Variants of an antibody Fv against the UPF0102 protein Mfla_2283

Target, Mfla_2283 from Pseudomonadota: MKQLGDDAEALAERYLIKQGLVVIARNYRCRFGEIDLVMKQGATIVFVEVRMRSHATFGGAAASIHAAKRQKLILTAEHFLQRHGSAPCRFDAILLSKRDADGIEWIQDAFSA

Starting Fv: VH: QVQLQESGPGLVKPSETLSLTCTVSGFSISDYHWHWVRQAPGKGLEWLGVIERDGDPYYNTPFTSRLTISVDTSKNQFSLKLSSVTAADTAVYYCARSGNTELDHWGQGTLVTVSS VL: EIVLTQSPDFQSVTPKEKVTITCRASQSIVSLLHWYQQKPDQSPKLLIKHANELLSGIPSRFSGSGSGTDFTLTINSLEAEDAATYYCQQVYSPTLTFGQGTKLEIK

Structure prediction before any mutation:
Amino acid sequence: MKQLGDDAEALAERYLIKQGLVVIARNYRCRFGEIDLVMKQGATIVFVEVRMRSHATFGGAAASIHAAKRQKLILTAEHFLQRHGSAPCRFDAILLSKRDADGIEWIQDAFSA
Amino acid sequence: QVQLQESGPGLVKPSETLSLTCTVSGFSISDYHWHWVRQAPGKGLEWLGVIERDGDPYYNTPFTSRLTISVDTSKNQFSLKLSSVTAADTAVYYCARSGNTELDHWGQGTLVTVSS
Amino acid sequence: EIVLTQSPDFQSVTPKEKVTITCRASQSIVSLLHWYQQKPDQSPKLLIKHANELLSGIPSRFSGSGSGTDFTLTINSLEAEDAATYYCQQVYSPTLTFGQGTKLEIK
């Protein structure tokens, strides 16, 4: 990990590993955007967004900004699949209330592509 | 301060390969994405493709069989080869840079004419 | 394929006027649209990214608005140097597409 020991992405990764998922990539980037974690659960590729809960927004006054960020995530995921092989996939979110495992909420299928 | 400069032959015969080079100064070519865009005389802009900073190229659908974009990091250059050209490929060819998708720096453009 | 249709194709304009150029997308592109200016015999120049984010160094008389399918570029007090062709570009899909252009000329 590039960040210090309070990295929310590192906590999310360890949590998901304990749930039986396998890490494929960290901080996947392309011209469209970035994905925090790419995990595998069985045959399914799981694209994971990690957020602090106090900063998580899925609607309201910033709805158009959220839709643009979602499209960038979709494009980035498609870029990953084009380079690394097509597979069943989904988008999950990890919400952290604070920088420890007790505050983790895992939302499976947080949005549809 | 940032300069992109297209170079290559201005006249290409039909069925041959159009070859252009973009020389980049002021930045390391490996830090950005590099695009080719063309403009036929009196017409609009047409995106041809991009080579991403890690060296992976992506092409606009009509060009996937004819277009090659490549990079030479030692010369700080990237290039375009377009095979099997016709008169429809006559255009001003621009190289351009992006951090993501926005083309924030452009070359001066070079006219390539496809003619016998 | 996402088609961008600009209006008008051509407009003859007077300095100091407010000028409005539109770009309509064939499907929602949210706010994933950029605007470029191309002066005669020059390369394009990025003006606005993501529908409304003005680039550093671009005069404040330029502004962008819109989301979904309908987008507008506004020049609030036209100057002679603004005579150019303006292009919108969508970045919602992997293939980047430009509108056909709107040419502004000074009367």

Binder residues carry H: or L: for the heavy or light chain, target residues have no prefix, and numbering is sequential along each chain. All structures and binding effects here were predicted, and none was measured.

The site combined a target loop, R31 and F32, with a helical surface. In the starting design H:H33, H:V50, H:E52, H:Y58 and H:N100 gathered around R31, H:T101 lay against F32, and H:D54 and H:D56 formed salt bridges with R83. The light chain covered the helical residues A67, A68, Q71, K72 and L75. Each mutant was made from and compared with the best sequence so far, called the working design.

H:G99E made the Fv more likely to bind, by the model, and was carried forward. Neither the glycine nor the glutamate at this CDR-H3 position held a stable contact with the target. An acid might suit so arginine-rich a site, but the contacts did not explain the gain.

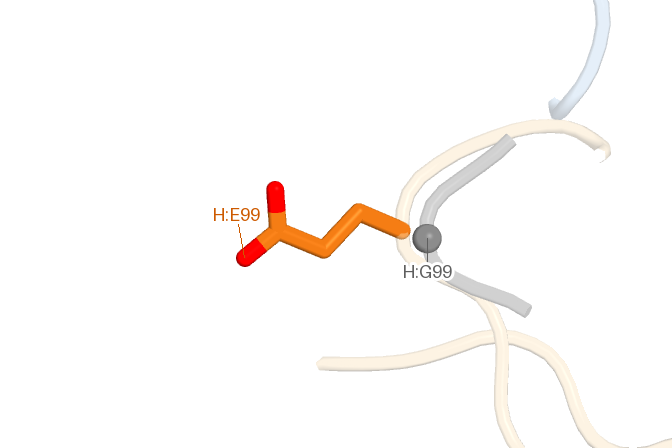
H:G99E with no target residue near enough to draw; close-ups show the old side chain in gray, the new one in orange and target residues in blue. The close-ups each come from a single predicted structure, whose polar contacts are dashed; a bond that most other predictions lack is treated as absent in the text.

L:V30I, in CDR-L1, lowered the predicted likelihood of binding and was dropped. Isoleucine rested on A67 and A68 just as valine had. The extra methyl group gained no new partner and may have fitted less well against the helix.

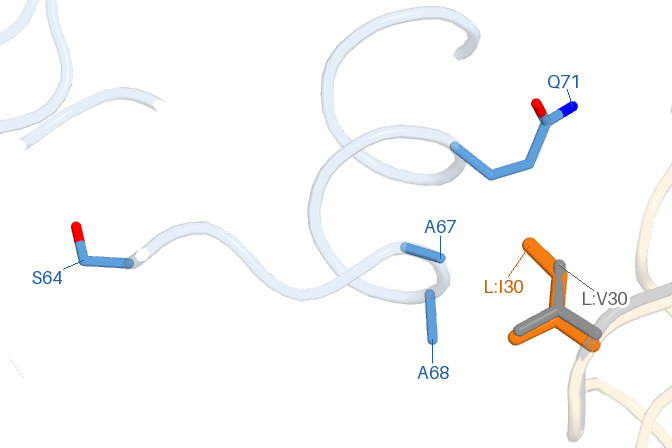
L:V30I beside target S64, A67, A68 and Q71.

H:N100G left the modelled chance of binding about the same, so the asparagine stayed. It had only grazed C30 and R31 from CDR-H3, and glycine still grazed R31, while L:L32 gained contact with K72. The asparagine side chain apparently contributed little in this design.

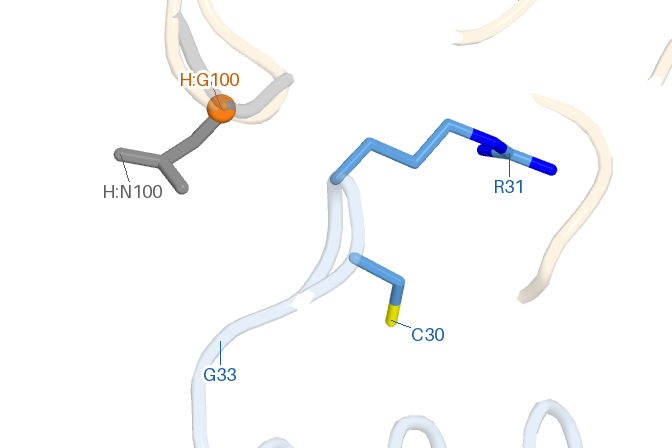
H:N100G with target C30, R31 and G33.

The mutant H:E52Y + L:Y92S + L:S93T was far less likely to bind, by the model, and was set aside. In CDR-H2, H:E52 had formed a salt bridge with R31 and a hydrogen bond with H79. In CDR-L3, L:Y92 had held Q71 and L:S93 had brushed F32. The mutant could not be placed reliably, so its contacts were unknown. Losing the acid beside R31 was a plausible cause, though the replacements were not separated.

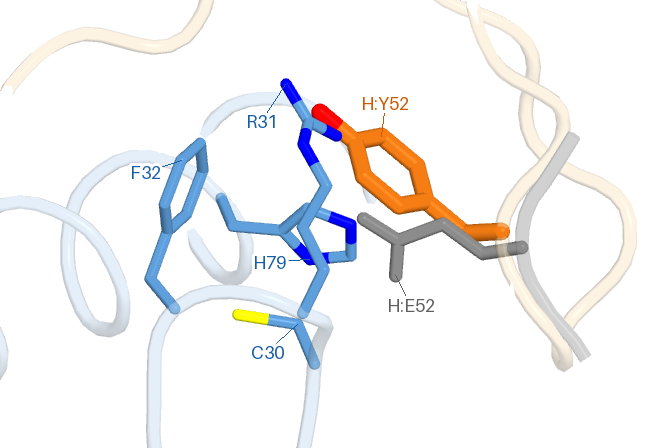
H:E52Y laid onto the working design's pose, with target C30, R31, F32 and H79.

With L:V30W + L:H50A + L:S93Y, predicted binding became far less likely, and the working design stood. L:V30 had sat against A67 and A68, L:H50 in CDR-L2 had hydrogen-bonded to K72, and L:S93 had lain at the edge of F32. No dependable complex emerged. Alanine could not supply the histidine's hydrogen bond, and either new aromatic ring might have crowded the interface.

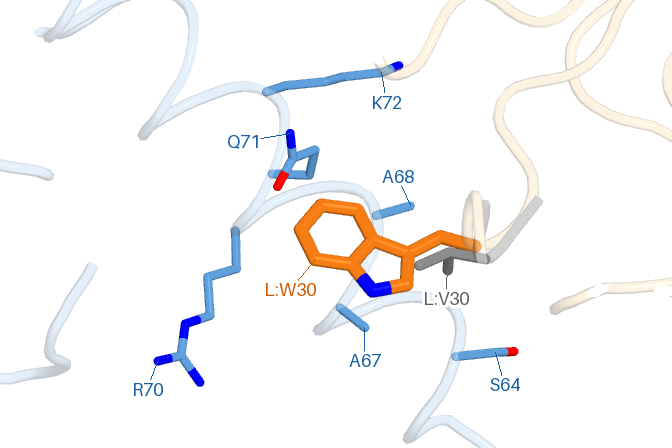
L:V30W superimposed on the working design's pose, near target A67, A68, Q71 and K72.

H:E52W alone made binding far less likely in the model and was discarded. The glutamate had fitted against C30, R31 and H79, whereas the tryptophan mutant found no convincing position on the target. This single replacement suggested that a large neutral ring could not stand in for a carboxylate between an arginine and a histidine.

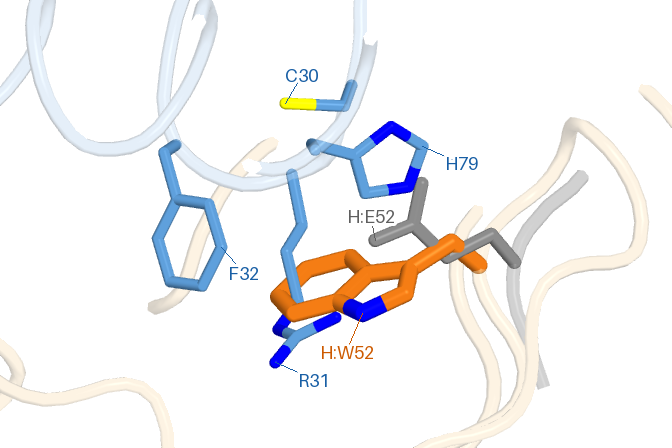
H:E52W overlaid on the working design's pose, with target C30, R31, F32 and H79.

The L:Y92H mutant was about as likely to bind as the working design, by the model, and was not kept. Histidine preserved both the packing against Q71 and the hydrogen bond to it, and L:L32 gained contact with K72. That bond came from the binder's backbone, which probably explained why a different ring was tolerated.

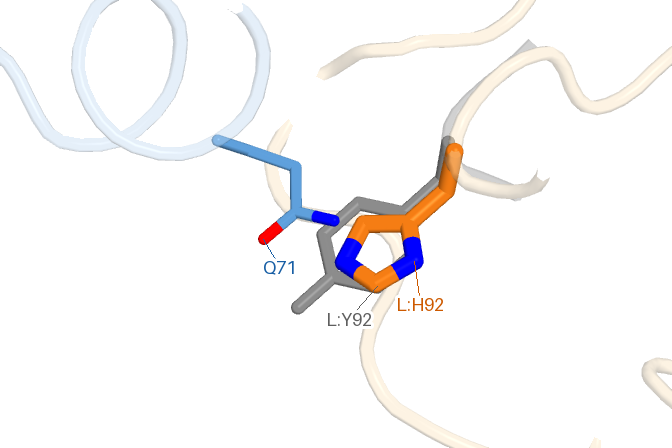
L:Y92H next to target Q71.

H:D54Q, in CDR-H2, made no appreciable difference to the predicted chance of binding, and aspartate was retained. Its salt bridge with R83 gave way to glancing contacts between glutamine and R29 and H79, while H:D56 settled against R83. The neighboring acid may have been enough to satisfy that arginine.

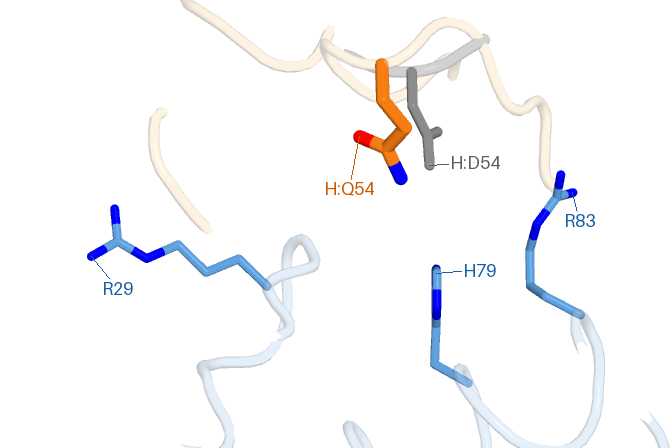
H:D54Q among target R29, H79 and R83.

By the model, H:E52D + H:D54A + L:Y92N was far less likely to bind, and it went no further. The original residues had engaged R31 and H79, R83, and Q71 respectively, and the mutant had no trustworthy placement. Aspartate kept the charge at H:52 but, being one methylene shorter, may have fallen short of its partners. The accompanying replacements left that inference uncertain.

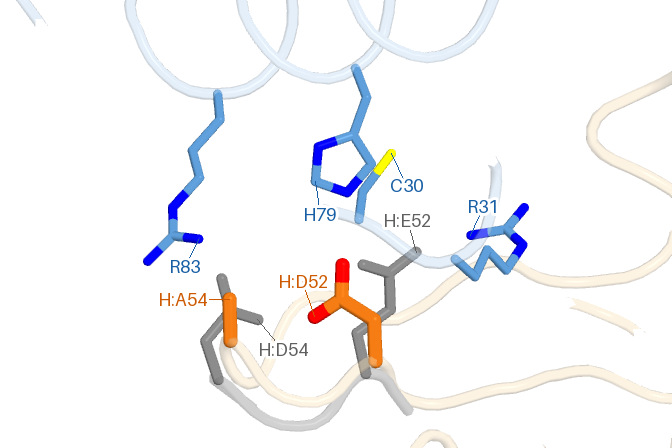
H:E52D + H:D54A laid onto the working design's pose, with target C30, R31, H79 and R83.

H:T101D raised the modelled likelihood of binding and joined H:G99E in the working design. Threonine had leaned on F32 from CDR-H3. Aspartate instead formed a salt bridge with R31, and their backbones hydrogen-bonded to each other. H:E52 lost its own salt bridge with R31, so the benefit may have come more from the backbone pairing than from the added charge.

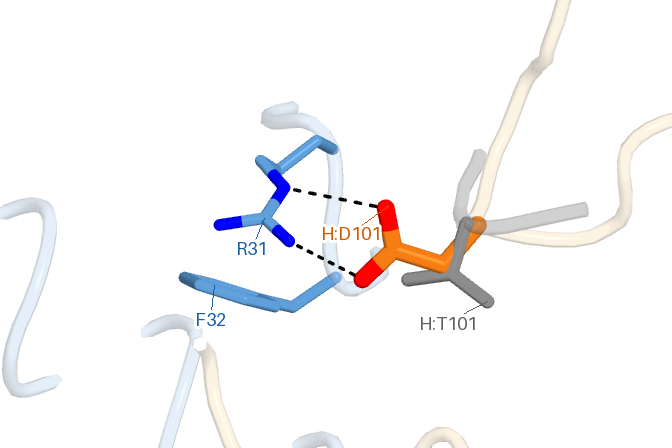
H:T101D beside target R31 and F32.

H:D101W, at the same position, left the Fv far less likely to bind in the prediction, so aspartate remained. The salt bridge and backbone bond to R31 were exchanged for a complex too uncertain to interpret. Since both threonine and aspartate had been accommodated, the bulk of tryptophan seemed a likelier cause than loss of charge alone.

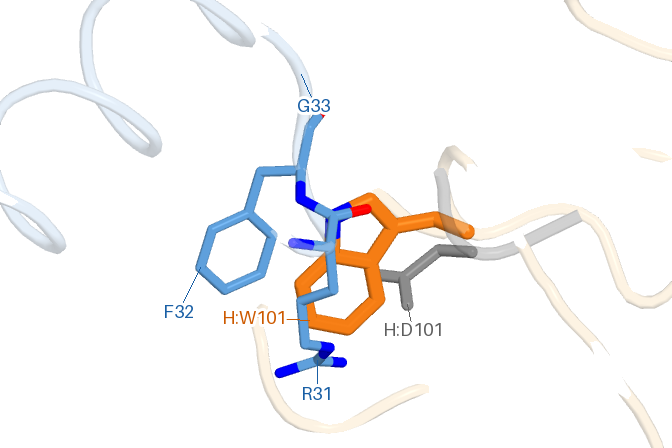
H:D101W superimposed on the working design's pose, with target R31, F32 and G33.

For H:E52Q + H:Y58L + L:L32Y, the computed chance of binding fell sharply, and none of the replacements was kept. H:E52 had hydrogen-bonded to H79 and the R31 backbone, H:Y58 in CDR-H2 had only skimmed R31, and L:L32 in CDR-L1 had nestled among A68, Q71 and K72. The mutant's position was unresolved. Neutralizing the glutamate or pressing a larger ring against the helix could each have been responsible.

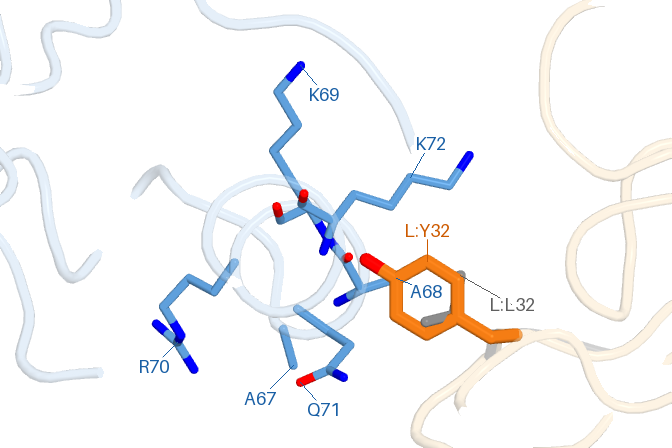
L:L32Y overlaid on the working design's pose, along target A67 through K72.

H:D54P + H:N100Y + L:Y92N was more likely to bind, by the model, and all three replacements entered the working design. Proline gave up the salt bridge with R83 and made no lasting contact. H:N100 had by then been bonding to the C30 backbone and touching F32, whereas tyrosine hydrogen-bonded to R29 and lay across R31 and G33. L:N92 stayed against Q71, with a hydrogen bond in place of the earlier backbone one.

Elsewhere, the R31 salt bridge passed from H:D101 back to H:E52 and L:V30 reached Q71, while L:L32 left A68 and L:P94 left L75. The tyrosine's coverage of the loop may have helped, but no mutant isolated it. Because L:Y92N was accepted here and the H:54 acid again proved dispensable, H:E52D became the main suspect in the earlier combination that contained it.

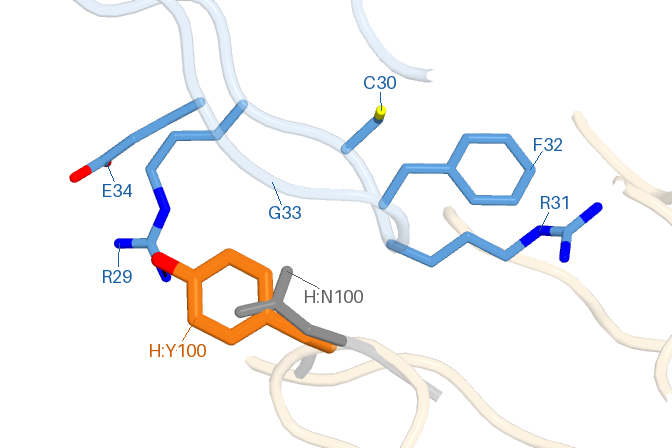
H:N100Y against target R29 through E34.

After L:S31G, binding was predicted to be about as likely as before, and serine was kept. This CDR-L1 residue had made only faint contact with S64 and A68, and glycine made none that persisted, as might be expected at the rim of an interface.

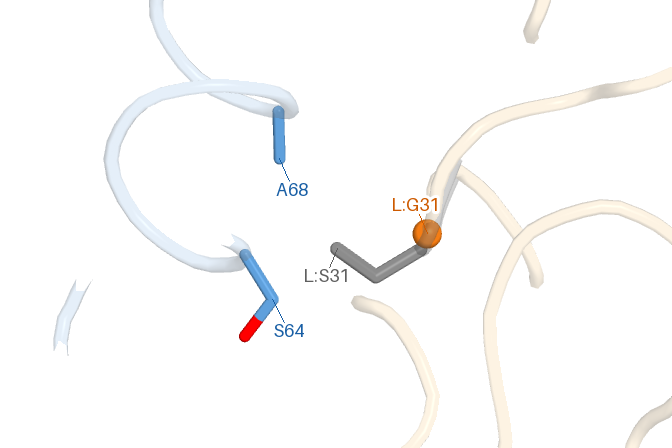
L:S31G near target S64 and A68.

L:P94Y, in CDR-L3, was less likely to bind, by the model, and was not adopted. Tyrosine kept the proline's backbone hydrogen bond to R31 and its contact with F32, and added hydrogen bonds to Q82 and the H79 backbone. However, H:E52 lost its bond to the R31 backbone. That loss, or the loss of proline's rigidity, may have outweighed the new contacts.

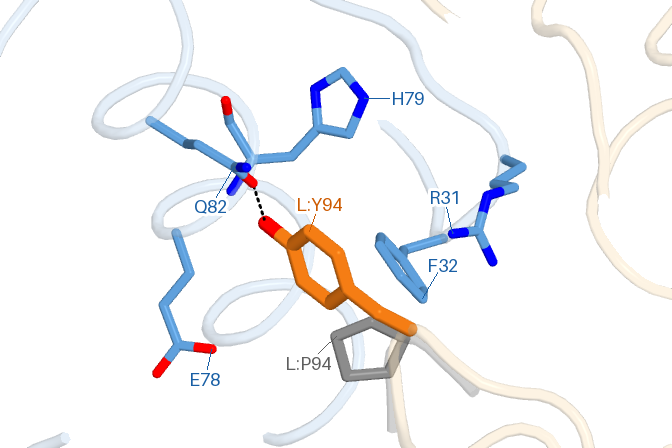
L:P94Y with target R31, F32, E78, H79 and Q82.

The best design overall carried H:D54P + H:G99E + H:N100Y + H:T101D + L:Y92N. By the model it was far more likely to bind than the starting Fv, with moderate confidence in the interface. In this complex H:E99, initially without a partner, formed a salt bridge with R29.

Final Fv: VH: QVQLQESGPGLVKPSETLSLTCTVSGFSISDYHWHWVRQAPGKGLEWLGVIERPGDPYYNTPFTSRLTISVDTSKNQFSLKLSSVTAADTAVYYCARSEYDELDHWGQGTLVTVSS VL: EIVLTQSPDFQSVTPKEKVTITCRASQSIVSLLHWYQQKPDQSPKLLIKHANELLSGIPSRFSGSGSGTDFTLTINSLEAEDAATYYCQQVNSPTLTFGQGTKLEIK

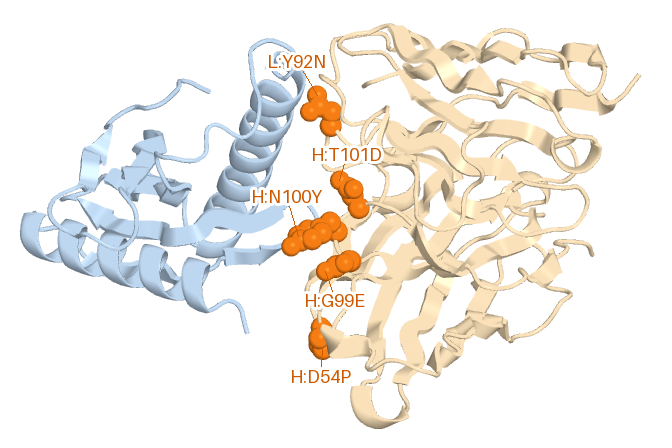
The whole final complex, with the target in pale blue, the binder in pale orange and side chains that differ from the start as orange spheres.

The predictions favored a binder built around target R31, with acids facing the site's arginines. Glutamate at H:52 linked R31 to H79, while H:H33 and H:V50 packed against R31. In CDR-H3 they favored glutamate at H:99 near R29, a compact aspartate at H:101 pairing with the R31 backbone and, as part of a combination, tyrosine at H:100. H:D56 appeared sufficient for R83, leaving H:54 free to vary.

On the helical surface, the favored side chains were modest in size: valine at L:30, leucine at L:32 and a hydrogen-bonding histidine at L:50 facing K72. L:92 accepted tyrosine, histidine or asparagine against Q71, and proline was preferred to tyrosine at L:94 beside F32. The predictions argued against replacing H:E52, placing a bulky ring at H:101, enlarging L:V30, or adding contacts at the rim at the expense of those with R31.